Designing a minibinder for a HicB family antitoxin

The surface covered by this binder consisted of an exposed strand, the loop leading into it, and parts of the neighbouring strands and a helix. It offered valines and a proline for nonpolar packing, backbone groups for hydrogen bonding, and several acidic side chains. It belonged to a HicB family antitoxin from a type II toxin-antitoxin system of Pseudomonadota.

Target sequence: MNTFEYAVALTPDEEGGFVVTCRDLPQLVTQGEDVADALREAADAMDEVFAAYMKGRLSFPIPSRVRAGEYPVSPPAETVAKAALYVAMREADISNVQLAARLGVDEKEVRRLLDPHYASKLPRIAQAVAALGKRLVISLDAATLESAKPPVSKARRVVRV

Starting binder, 87 residues: MTREEAERTLREIERLAKEERFQEASELSQKLMVPLMMQPELLEQFLDPGGVFAEFKTKKGYFVILVRRKGKRYTAIYGLSSERLIR

In silico complex, binder last:
Amino acid sequence: MNTFEYAVALTPDEEGGFVVTCRDLPQLVTQGEDVADALREAADAMDEVFAAYMKGRLSFPIPSRVRAGEYPVSPPAETVAKAALYVAMREADISNVQLAARLGVDEKEVRRLLDPHYASKLPRIAQAVAALGKRLVISLDAATLESAKPPVSKARRVVRV
Amino acid sequence: MTREEAERTLREIERLAKEERFQEASELSQKLMVPLMMQPELLEQFLDPGGVFAEFKTKKGYFVILVRRKGKRYTAIYGLSSERLIR
């Protein structure tokens, strides 16, 4: 079960700001000026890392538990939806060509649905997921940004592929 | 981190990549990039004008370390690419 939400660690720079790493996604390193900016930069960098995983036909790692001092981060919601489609295709052992045939579209359209750099509408992604016998489940969680109050743990629904 | 230390680490990353140990190469690349991002003068010594830090030819393509500049901050992304990035 993959939430596509990964723990990031922030390492302070003596000159100000933070360097951001993710132990589950070693391909990610970025920087931000403060915690909020660092988390935004991490989400943006995850977008690129997710693209590389899908293009490279890699399995997404299962997210590690968030440790003290770490922050949960995911890429933009559209990218998460595309990653969910990708995982559904891998689980079903379905190629781009085969999915395109099921949808009645060119293979190029499926490649676009799996490309985070190409804008896709959520109904199109959901339709593709449905063609694989699955449904997208969207959940809401508290923002990860540090605020005046510590966050209270909340139940989160997992994005299912 | 010194330049010599960075170069030594980069040679090990190349060895791992040529042995097709791409996950280990990525992990070591992360260990390299963290201190370099805190030393922009040293980091910049390794970048070409397009932001390519390293490109190693392998049997499965090129293992690349690409650094993107955003103001005075950096993002590094690395892994296997089917396309050559250094011209």

All structures and binding effects described here were predicted by computation, not measured in a laboratory.

In the starting model, the binder's second helix lay across target V19, P26 and V29, while its third strand paired with the backbone of target V29 and Q31. Each variant carried replacements in the binder and was compared with the running best, initially the starting design.

1. K70G+A76L ranked far lower than the starting design and was dropped. Binder K70, in the second strand, had formed a salt bridge with target E41, and binder A76, in the third, had paired with the backbone of target V29. The variant could not be placed reliably on the target. Glycine cannot make that bridge, and leucine may have crowded the paired strands, but their effects were not separated.

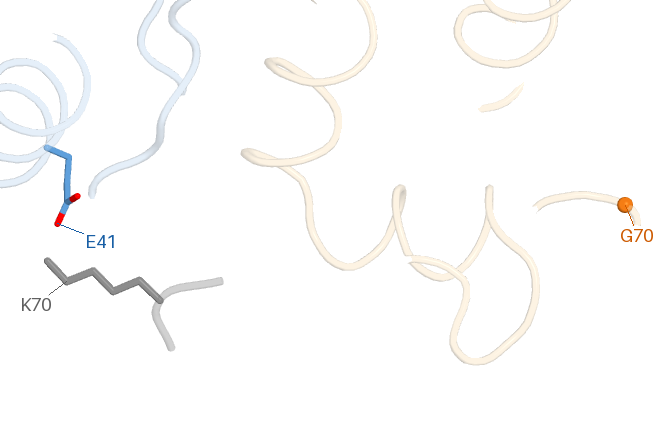
K70G laid onto the earlier design's pose, with the old side chain in gray, the new residue in orange and target E41 in blue. The close-ups each come from a single predicted structure, whose polar contacts are dashed; the discussion ignores those that don't recur across predictions.

2. Q30Y+I77E was expected to be a much weaker binder, so the starting design stayed. From the second helix, binder Q30 had hydrogen-bonded to the backbone of target C22, P26 and L28, while binder I77 had rested against target E48. No trustworthy arrangement emerged for the variant. Tyrosine probably could not reproduce the amide's bonds, and glutamate may have been repelled by E48.

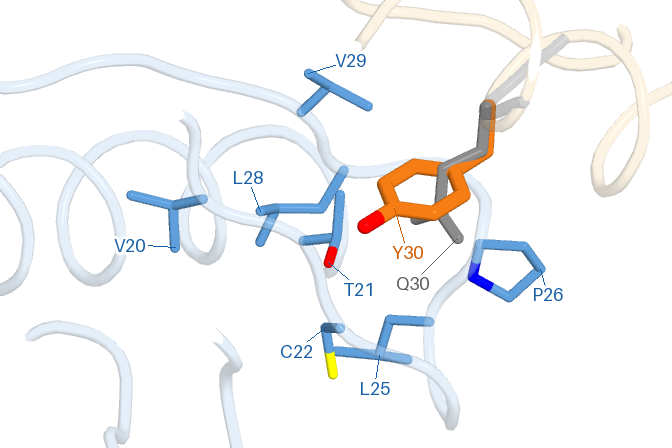
Q30Y laid onto the earlier design's pose, with target V20, T21, C22, L25, P26, L28 and V29.

3. M37F came out ahead in the prediction and became the running best. Like the methionine, this phenylalanine in the second helix lay against target V19, V29, T30 and Q31, and its backbone bonded to Q31. The unchanged contacts did not explain the gain, though a rigid, nonpolar ring may have covered the valines more snugly.

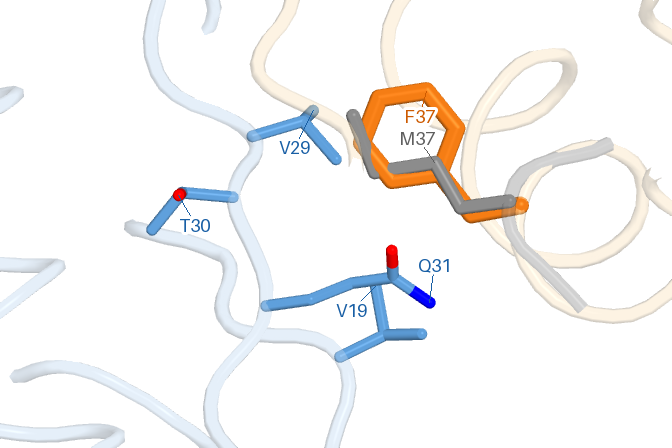
M37F with target V19, V29, T30 and Q31.

4. K18R+I77T ranked higher, and both replacements were carried forward. Binder position 18, in the first helix, had no consistent target contact before or after. At binder position 77, threonine gave up the packing against target E48 and only grazed target Q27. Nearby, binder T75 gained a hydrogen bond to the backbone of target V29, while binder Q30 lost its contact with that valine. The threonine's location made it the likelier cause, but it was not tested alone.

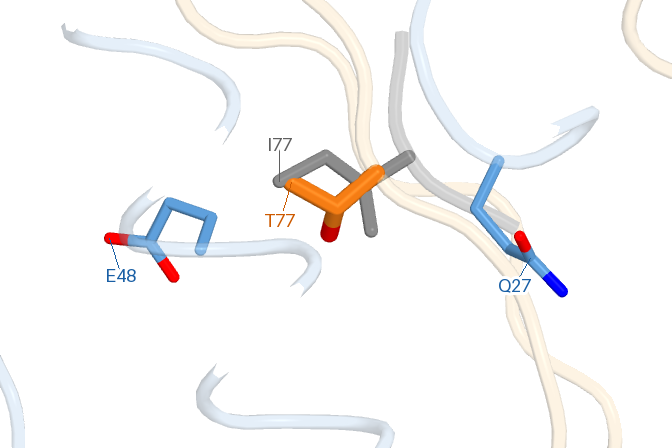
I77T with target Q27 and E48.

5. R73S was predicted to destabilize the complex greatly and was not kept. The arginine, in the binder's third strand, had stretched along target Q31, G32 and E33, whereas serine reached only Q31. Losing a long, positive side chain beside an acidic surface was the likely cost, and a new salt bridge from binder K70 to target D44 did not make up for it.

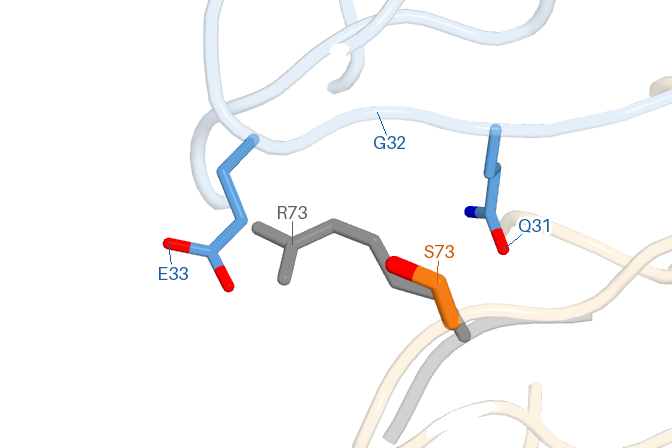
R73S with target Q31, G32 and E33.

6. Y78S was expected to be a stronger binder and became the running best. The tyrosine, also in the third strand, had leaned on target P26, Q27 and V29 and bonded to the backbone of P26. Serine traded these contacts for a backbone-to-backbone hydrogen bond with target Q27. In the binder's second helix, Q23 gained a bond to target Q27 and V34 reached target T11, although two hydrogen bonds elsewhere disappeared. A smaller side chain may have let the strand settle against the target.

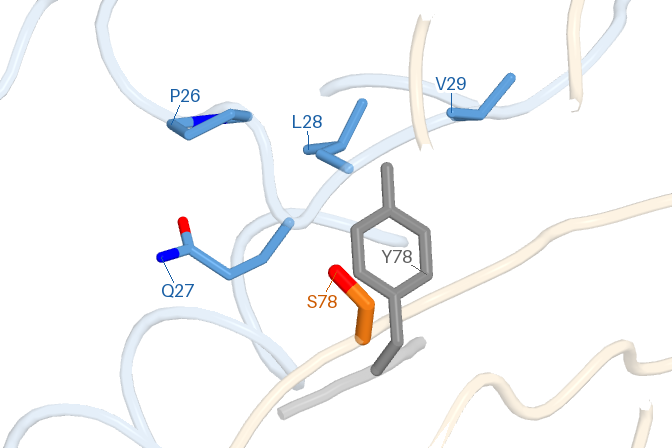
Y78S with target P26, Q27, L28 and V29.

7. M38K+T77I ranked about level with the running best, which stayed in place. Lysine in the second helix kept the methionine's contacts with target D13 and V19 but lost T11, and it formed no salt bridge with D13. Isoleucine packed against target E48 and V49. Its return at no net cost cautioned against treating threonine as essential at binder position 77.

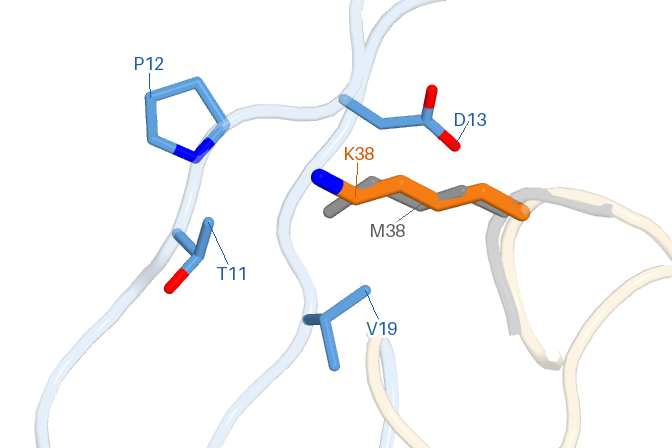
M38K with target T11, P12, D13 and V19.

8. E27F+T75E made little difference to the prediction and was set aside. Binder position 27 touched target P26 with either side chain. Glutamate at binder position 75 preserved the hydrogen bond to target T30 and reached target A45, but sat near the like charge of target E41. Hydrogen bonds came and went elsewhere, so gains and losses may have cancelled.

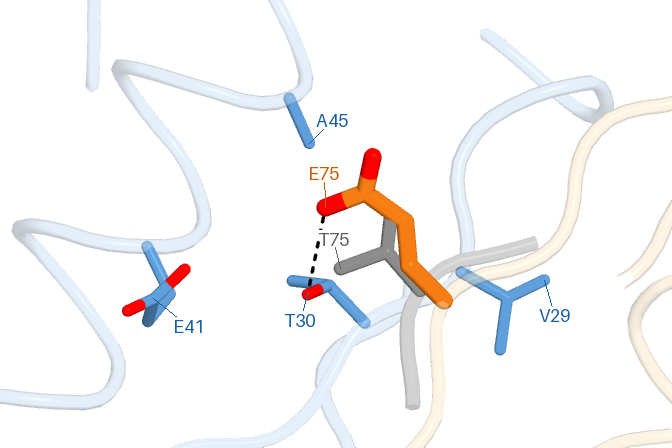
T75E with target V29, T30, E41 and A45.

9. F37I+R73K came out behind in the prediction and was dropped. Isoleucine held on to target V19 and Q31 but lost the ring's contacts with V29 and T30. Lysine gave up target G32 and E33 while forming salt bridges with target D37 and E41. Either loss of packing could have been responsible, and the added bridges did not rescue the pair.

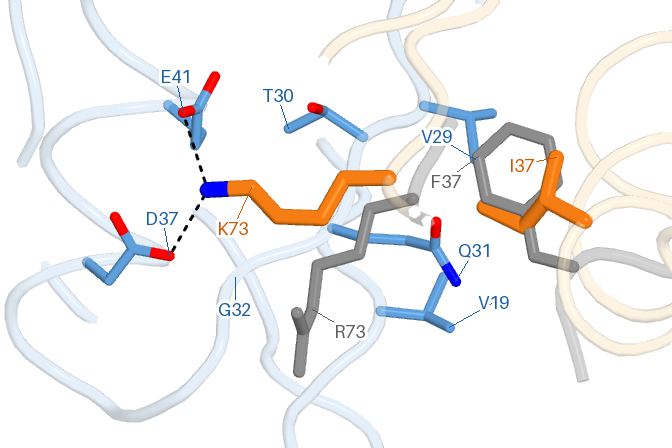
F37I+R73K with target V19, V29, T30, Q31, G32, D37 and E41.

10. S26W+T77L left the predicted stability of the complex about the same, and neither replacement was retained. Despite its bulk, tryptophan in the second helix touched the same target residues as serine, P26 and Q27. Leucine rested on target E48, and binder Q23 lost its bond to target Q27. Larger nonpolar side chains at these two sites together brought no evident benefit.

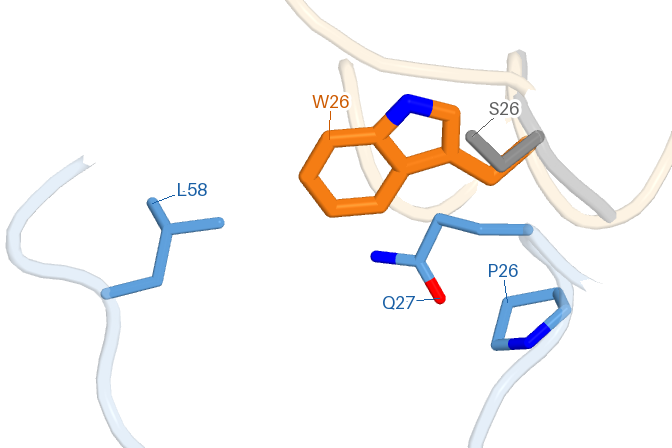
S26W with target P26, Q27 and L58.

11. S78T ranked about the same, so serine stayed. Threonine only brushed target P26 and Q27 and lacked serine's backbone bond to Q27, while binder R73 gained a salt bridge with target D37. This suggested that the earlier gain at position 78 owed more to removing the bulky tyrosine than to that particular bond.

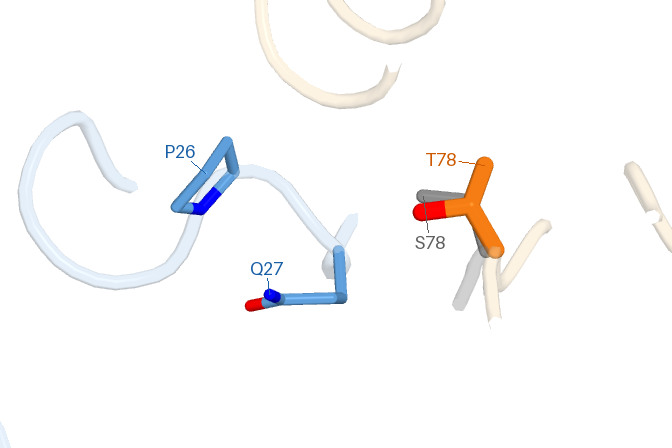
S78T with target P26 and Q27.

12. Y74Q came out roughly even in the prediction and was not adopted. Glutamine preserved the third strand's backbone pairing with target Q31, adding a side-chain bond to Q31 and a backbone bond to target T30. Binder F37, however, lost its own bond to Q31. Position 74 appeared to work mainly through its backbone, which would explain its tolerance.

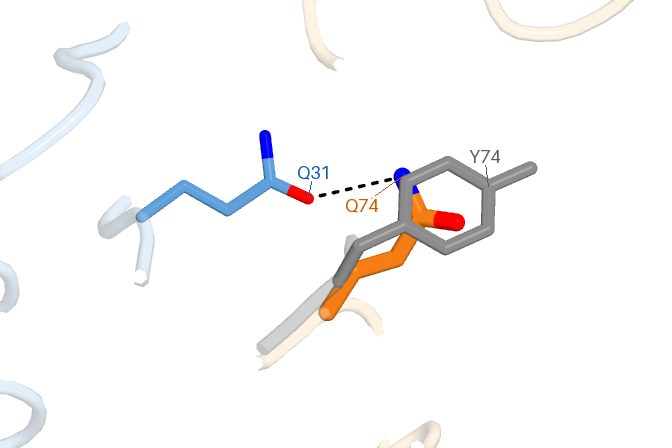
Y74Q with target Q31.

13. F37Y was expected to be a weaker binder, and phenylalanine remained. Tyrosine covered the same target residues and added a hydrogen bond to the backbone of target V29, while binder S78 lost its pairing with target Q27. Other variants had lost that pairing without penalty, so a likelier cost was fitting a polar hydroxyl into a largely nonpolar site.

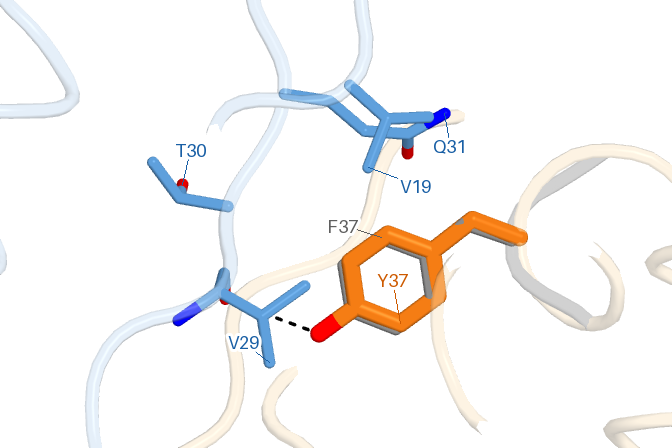
F37Y with target V19, V29, T30 and Q31.

14. F37N ranked far lower and was discarded. Asparagine kept contact with target V19 and Q31, including the backbone bond, but no longer reached target V29 or T30. A short, polar side chain presumably left the valine patch poorly covered.

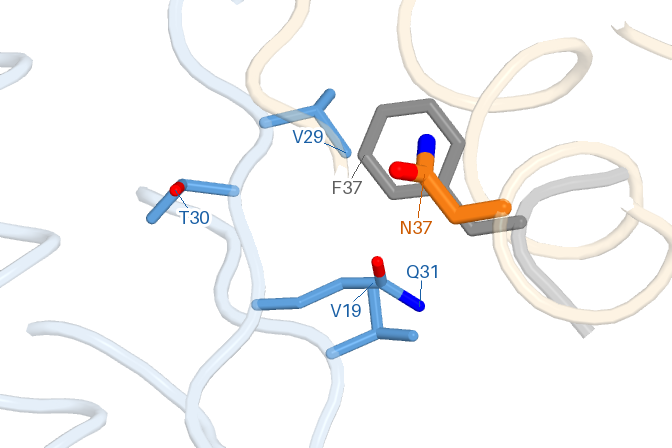
F37N with target V19, V29, T30 and Q31.

15. M33F was predicted to bind about as well as the running best and did not displace it. Either side chain at this position in the second helix lay against target V29. Binder V34 and M38 lost touch with target V19, while binder R73 gained a salt bridge with target D13 and a bond to the backbone of target G32. The ring seemed to redistribute contacts without improving the overall fit.

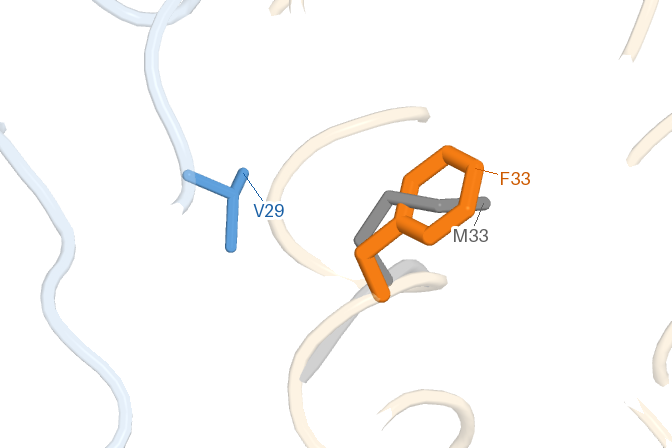
M33F with target V29.

The best design overall was variant 6, which carried K18R+M37F+I77T+Y78S. It ranked far higher than the starting design, and its interface was predicted with confidence.

Final sequence: MTREEAERTLREIERLAREERFQEASELSQKLMVPLFMQPELLEQFLDPGGVFAEFKTKKGYFVILVRRKGKRYTATSGLSSERLIR

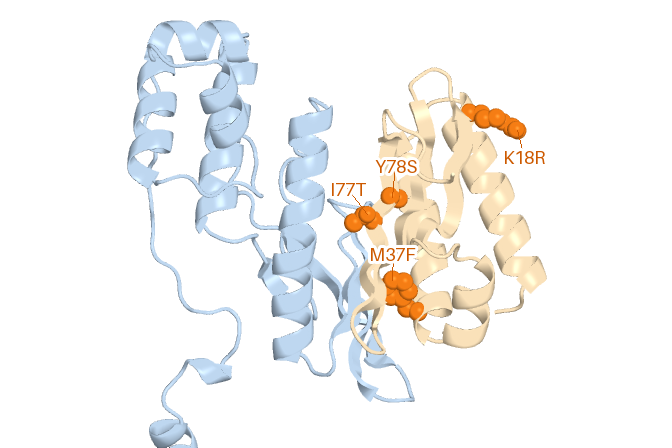
The whole final complex, with the target in pale blue, the binder in pale orange and the side chains that differ from the start as orange spheres.

Against this target, the predictions favored a binder that paired a strand with the backbone of target Q27, V29 and Q31, here through binder S78, A76 and Y74. Beside it, a nonpolar helix face of binder M33, V34, F37 and M38 covered target V19 and V29. The clearest preferences in the binder were phenylalanine at 37, a long arginine at 73, and a small residue such as serine or threonine at 78. Binder Q30 and K70 supplied hydrogen bonds and a salt bridge that looked worth preserving, though neither was changed alone. Positions 33 and 74 each tolerated a replacement, as did 26, 27, 38, 75 and 77 within pairs.

The predictions disfavored polar side chains at binder position 37, serine at 73, tyrosine at 78, and the combinations K70G+A76L, Q30Y+I77E and F37I+R73K. Extra hydrogen bonds or salt bridges did not compensate when packing along the target's exposed strand was lost at positions 37 or 73.